# Minibinder variants against a Streptomyces DUF4873 domain-containing protein

The target was a DUF4873 domain-containing protein from Streptomyces.

Target sequence: MGRYDGPAWVITDGRLYEVIAQLVSFTECKVLVTDPFDGQPMYGTEPRWIGSIDAKTAADAWSMSQADELVIRTHEGGEGRFTVTRGGDLASSELMIAGYGSPPFHDDTEPGPT

Starting binder sequence: SMSILELLKLIDENIEDTKEAYIEAFKTVFDFVWKNPDKVDSEEAQDAVIRFVDKAEYVIKRNQ

Every structure and binding outcome described here was predicted by computation, and none was measured.

## 1. E43P

Binder Glu43, in helix 3, only grazed target Cys29. With proline in its place, predicted affinity was essentially unchanged. Pro43 made no consistent contact with the target, and the glutamate had probably contributed little. The starting design remained the parent.

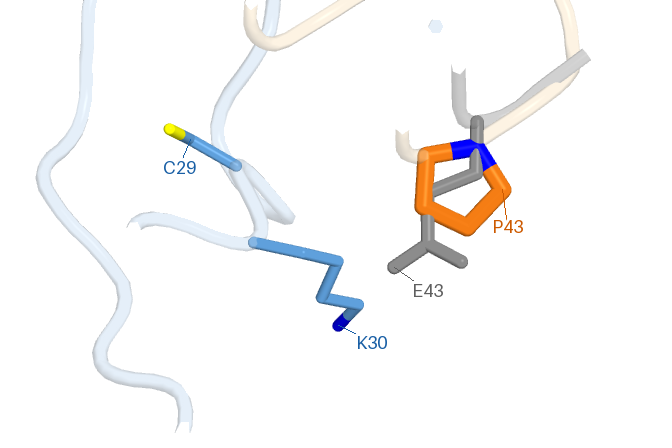
E43P near target Cys29 and Lys30, with the old side chain in gray, the new one in orange and target residues in blue. Dashes in these pictures mark polar contacts in a single prediction; the text goes by what most predictions agree on, which may be fewer bonds.

## 2. F30P

Binder Phe30, in helix 2, lay across target Gln22, Val24, Ile50, Gly51, Ser52 and Met96. The proline variant was far less likely to bind, by the model, and was dropped. No reliable bound arrangement emerged. Proline removes the aromatic ring and also lacks the backbone NH needed for helical hydrogen bonding, so lost packing and a distorted helix may both have contributed.

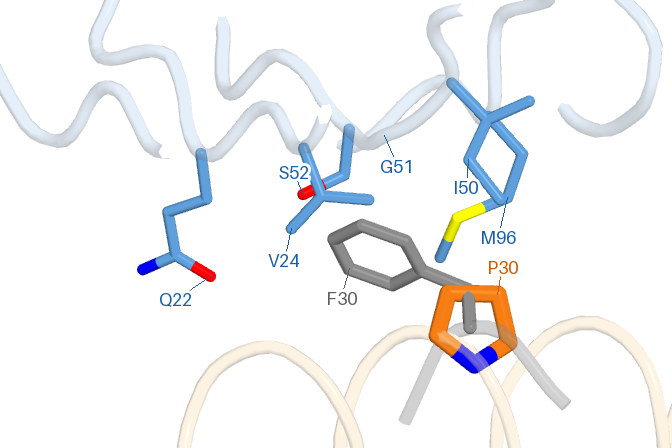
F30P with target Gln22, Val24, Ile50, Gly51, Ser52 and Met96.

## 3. W34F

In helix 2, binder Trp34 rested against target Arg3, Asp5, Gln22 and Val24 and made a backbone hydrogen bond to Arg3. Phenylalanine was expected neither to help nor to hurt, so the parent stayed. Phe34 kept all these contacts, although binder Glu57 stopped packing against target Tyr100. A single ring seemed sufficient for this patch.

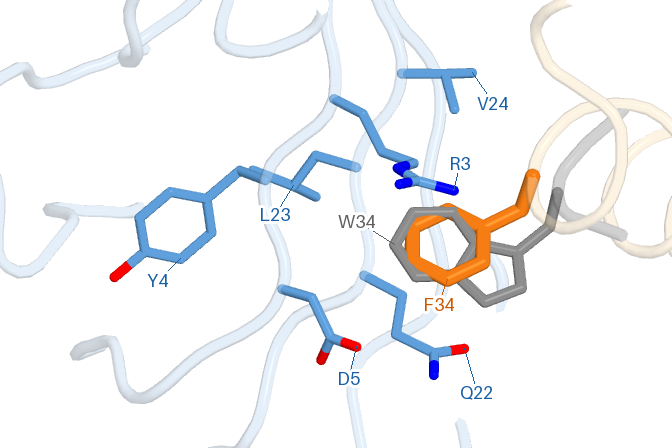
W34F with target Arg3 to Asp5 and Gln22 to Val24.

## 4. F30W

This edit enlarged the ring of binder Phe30, which covered target Gly51 and its neighbours, including Val24, Ile50 and Met96. Predicted affinity fell sharply, and the edit was discarded.

The binder shifted, leaving Trp30 against target Asp35 and Met42. Binder Lys27 lost its salt bridge to target Glu94, while binder Val33 and Glu57 lost their packing with target Met1 and Tyr100, respectively. The indole was probably too bulky for the space that phenylalanine had filled.

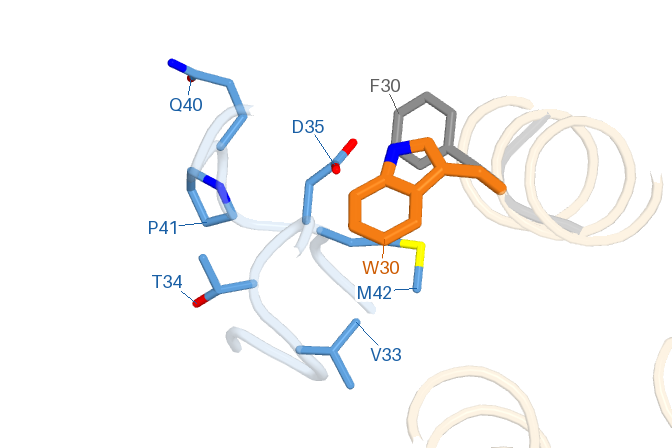
F30W, with the old binder laid onto the new pose, near target Val33 to Asp35 and Gln40 to Met42.

## 5. P37W

Binder Pro37, in the loop between helices 2 and 3, touched target Arg3. By the model, the tryptophan variant was about as likely to bind as the parent, which was retained. Trp37 reached target Met1, Gly2, Arg3 and Val24. However, binder Phe30 lost contact with target Val24, binder Val33 left target Met1, and binder Trp34 lost its backbone hydrogen bond. The gains and losses may have cancelled.

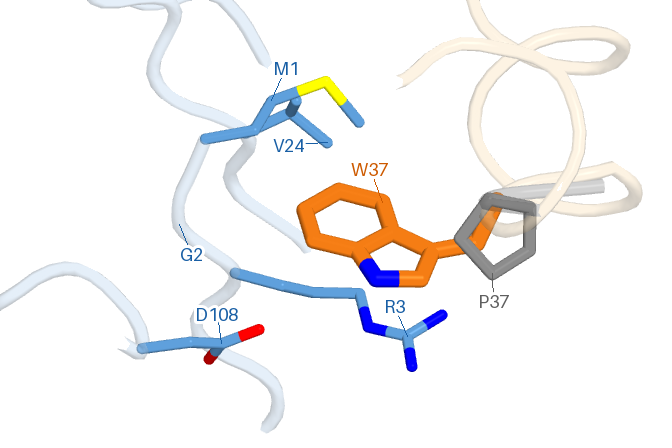
P37W with target Met1, Gly2, Arg3, Val24 and Asp108.

## 6. K27R

Binder Lys27, in helix 2, formed a salt bridge with target Glu94 while lying against the similarly charged target Arg86. Arginine left predicted affinity about level and was not adopted. Arg27 no longer packed against Arg86 but stayed near it and kept the salt bridge. The balance of attraction and repulsion was presumably much the same.

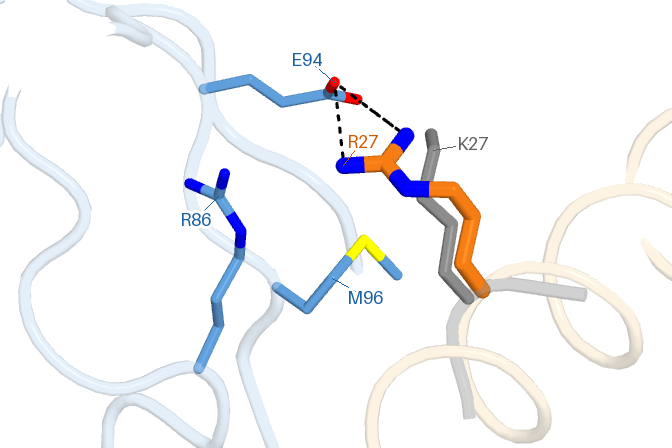
K27R with target Arg86, Glu94 and Met96.

## 7. E43I

A hydrophobic side chain replaced binder Glu43, which had only brushed target Cys29. The model indicated no real change in binding, and the parent stood. Ile43 made glancing contact with target Glu28, and binder Val53 gained packing against target Arg48. As with proline, the residue at position 43 seemed too loosely engaged to matter.

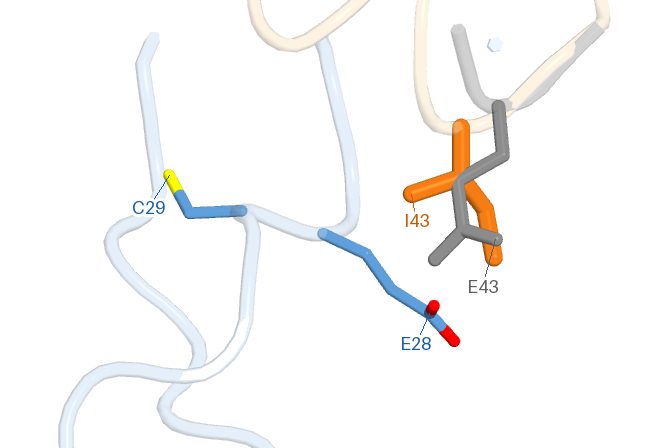
E43I with target Glu28 and Cys29.

## 8. D47M

Binder Asp47, in helix 3, was in marginal contact with target Cys29 and Lys30. Predicted affinity held steady with methionine, and the edit was not carried forward. Met47 settled against Cys29, but this added packing apparently offered little net benefit.

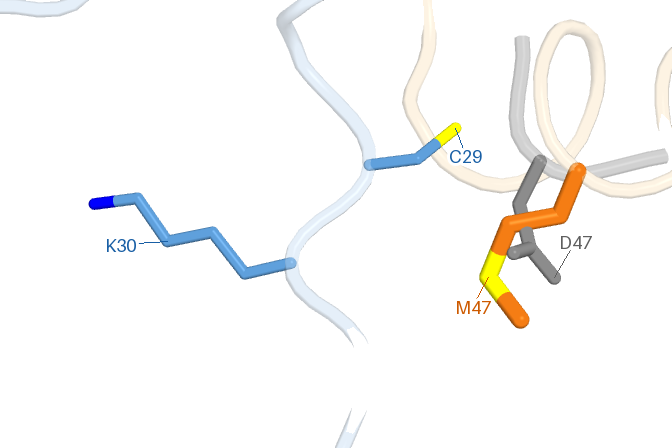
D47M with target Cys29 and Lys30.

## 9. P37V

Valine replaced binder Pro37, the loop residue resting on target Arg3. The edit was expected to make little difference, so proline stayed. Val37 touched target Met1 as well as Arg3, while binder Glu57 lost its packing against target Tyr100. Together with P37W, this suggested a tolerant position where extra hydrophobic contact earned little.

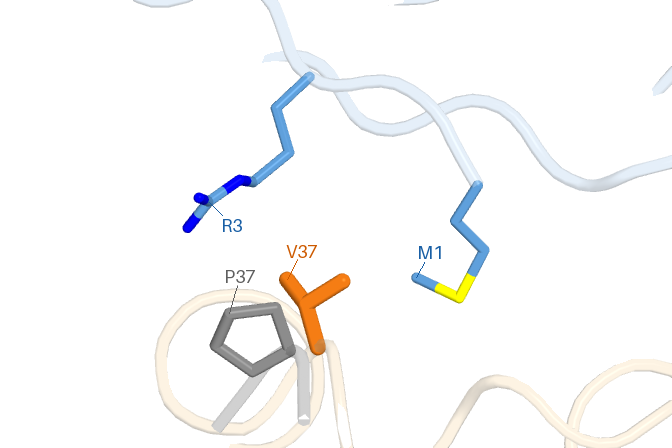
P37V with target Met1 and Arg3.

## 10. I50A

The binder's Ile50, in helix 3, sat against target Phe26, Glu28 and Arg48. Predicted affinity rose with alanine, and this variant became the parent.

Ala50 still touched target Phe26 and Glu28 but no longer reached Arg48. Binder Val33 lost contact with target Phe26, and binder Glu57 lost both its hydrogen bond and its packing with target Tyr100. These losses do not explain the gain. Possibly a small residue fitted better beside the charged target side chains, or alanine's strong helical preference steadied helix 3.

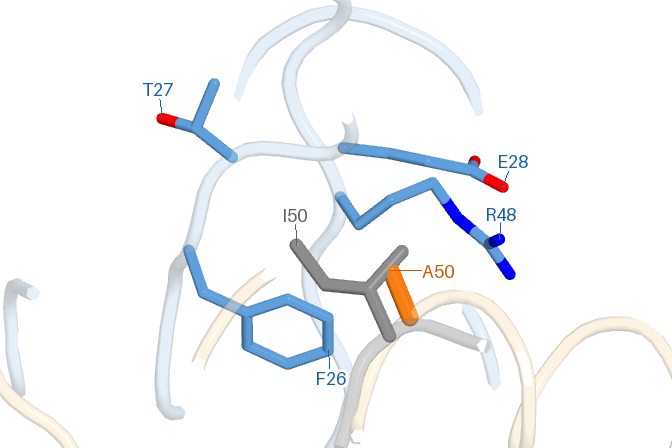
I50A with target Phe26, Thr27, Glu28 and Arg48.

## 11. D47N

In the new parent, binder Asp47 was hydrogen-bonded to the backbone of target Cys29. The asparagine variant was more likely to bind, by the model, and D47N was carried forward with I50A.

Asn47 kept the hydrogen bond and also packed against Cys29, as did binder Glu43. Binder Ala50 traded contact with target Phe26 for target Arg48, and binder Glu57 lost its salt bridge to that arginine. A neutral amide may have suited this spot because it can bond to the backbone without placing a negative charge near target Glu28. Methionine had also removed the charge, but it lacked an amide and was tried before I50A.

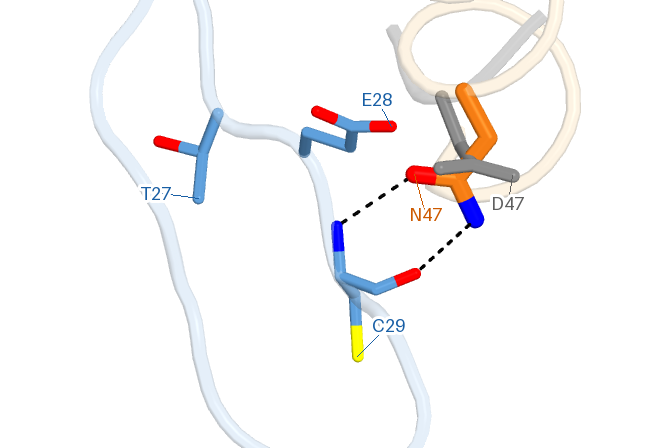
D47N with target Thr27, Glu28 and Cys29.

## 12. I23Q

Binder Ile23, in helix 2, leaned on target Arg86. Glutamine was expected to help, and it joined I50A and D47N in the parent.

Gln23 kept the contact with Arg86. Binder Glu24 regained the salt bridge to that arginine seen in the starting design, although binder Lys27 also came close to the same positive charge again. Binder Phe26 gained packing against target Ala98. A flexible polar side chain was plausibly a better neighbour for arginine and may have let helix 2 settle more favorably.

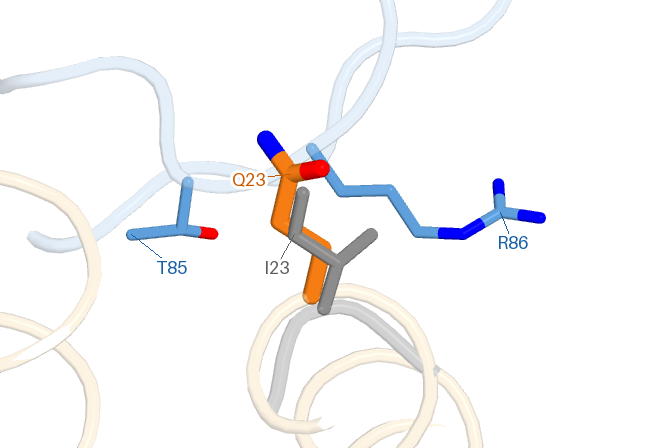
I23Q with target Thr85 and Arg86.

## 13. W34F

In this parent, binder Trp34 still covered target Arg3, Asp5, Gln22 and Val24, but without the backbone hydrogen bond. Predicted affinity again barely moved with phenylalanine, and tryptophan was retained. Phe34 kept the packing and restored the bond to Arg3. Binder Pro37 also returned to Arg3, and binder Gln23 hydrogen-bonded to the backbone of target Thr85. The two aromatic residues appeared interchangeable in both backgrounds.

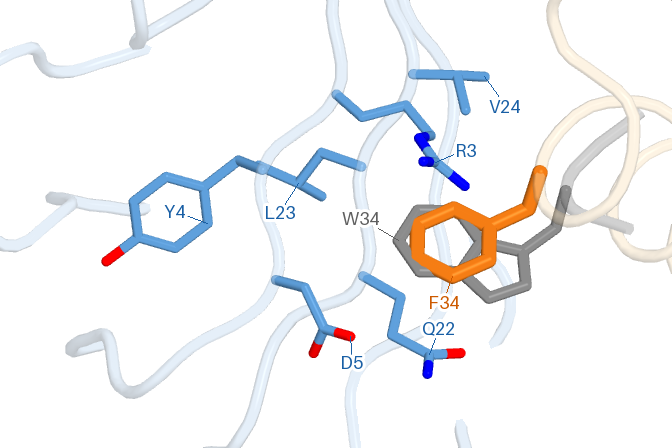
W34F with target Arg3, Tyr4, Asp5, Gln22, Leu23 and Val24.

## 14. F30Y

This edit added a hydroxyl to binder Phe30, still seated on target Gln22, Val24, Ile50, Gly51, Ser52 and Met96. The variant was about as likely to bind as the parent, by the model, and did not replace it.

Tyr30 hydrogen-bonded to the backbone of Gln22 and kept all the packing except that with Val24. Binder Gln23 again bonded to the backbone of target Thr85. The site seemed to accept a six-membered ring where it had not accommodated an indole, and the new bond may only have repaid the cost of taking the hydroxyl out of water.

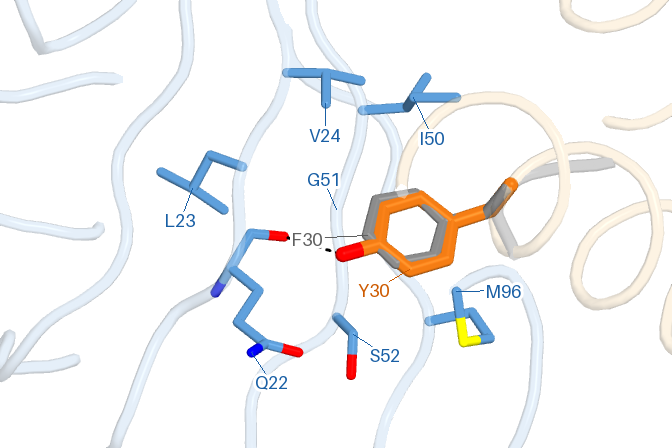
F30Y with target Gln22 to Val24, Ile50 to Ser52 and Met96.

## 15. K61M

Binder Lys61, late in helix 3, lay against target Thr83 and hydrogen-bonded to it and to the backbone of target Val84. Methionine was predicted to be roughly neutral for binding and was not kept. Met61 only skimmed target Thr83, Val84 and Thr85, while binder Gln23 gained the bond to the Thr85 backbone. The lysine's hydrogen bonds were apparently worth little, perhaps because water could replace them.

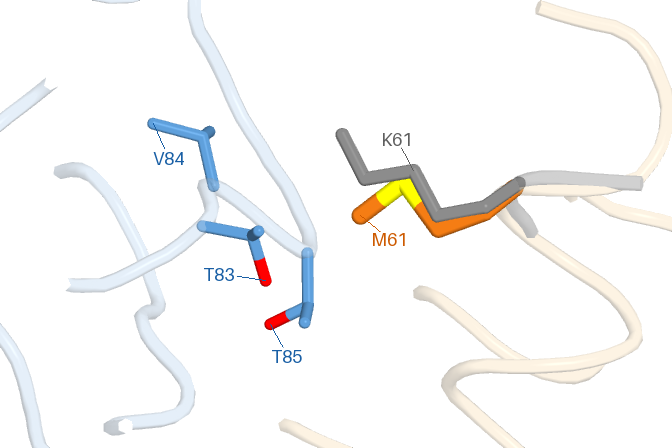
K61M with target Thr83, Val84 and Thr85.

## 16. V53L

Binder Val53, in helix 3, contacted target Ile50. With leucine, predicted affinity stayed about where it was, and the parent was unchanged. Leu53 reached target Phe26 as well as Ile50. Binder Glu57 recovered its salt bridge with target Arg48, and binder Gln23 bonded to the backbone of target Thr85. There seemed to be room for a larger side chain, but the contacts do not explain why filling it brought no gain.

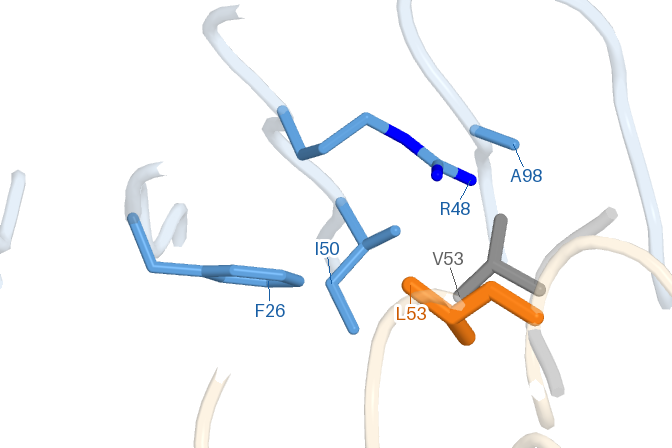
V53L with target Phe26, Arg48, Ile50 and Ala98.

## The final design

The best design was variant 12, carrying I23Q + D47N + I50A. By the model, it was far more likely to bind than the starting design, and its interface was predicted with confidence.

Final binder sequence: SMSILELLKLIDENIEDTKEAYQEAFKTVFDFVWKNPDKVDSEEAQNAVARFVDKAEYVIKRNQ

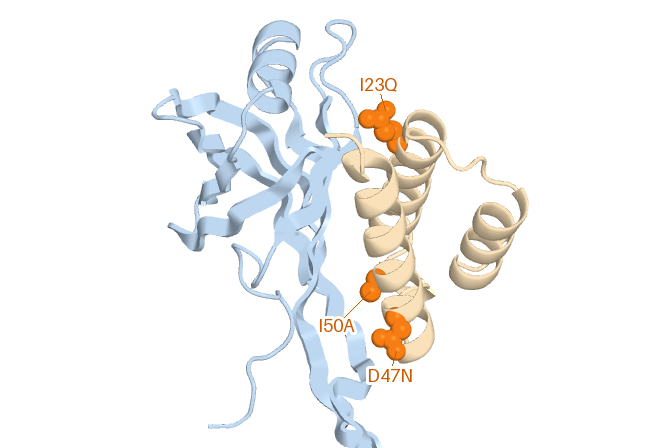
The whole final complex, with the target in pale blue, the binder in pale orange and the side chains of I23Q + D47N + I50A as orange spheres.

## What the predictions favored

The predictions favored two helices laid across the target's strands, with aromatic residues on helix 2. Binder position 30 needed phenylalanine or tyrosine over target Ile50, Gly51, Ser52 and Met96, while position 34 accepted tryptophan or phenylalanine against target Arg3, Asp5, Gln22 and Val24. Binder Phe26 covered target Ile50, Thr85 and Met96 to Ala98, though it was never varied. Beside target Arg86, glutamine was preferred to isoleucine at binder position 23, and either lysine or arginine at binder position 27 paired with target Glu94.

On helix 3, the predictions favored a small alanine at position 50, facing target Glu28 and Arg48, and a neutral amide at position 47, bonded to the backbone of target Cys29. Valine and leucine served about equally at binder position 53. The salt bridges from binder Glu24 to target Arg86 and from binder Asp54 to target Arg48 were present but untested, as was the hydrogen bond from binder Gln46 to the backbone of target Thr27.

The edits to avoid were proline and tryptophan at binder position 30, both of which sharply lowered predicted affinity. Those tried at binder positions 37, 43 and 61 made little difference, and extra contacts alone were a poor guide to stronger predicted binding.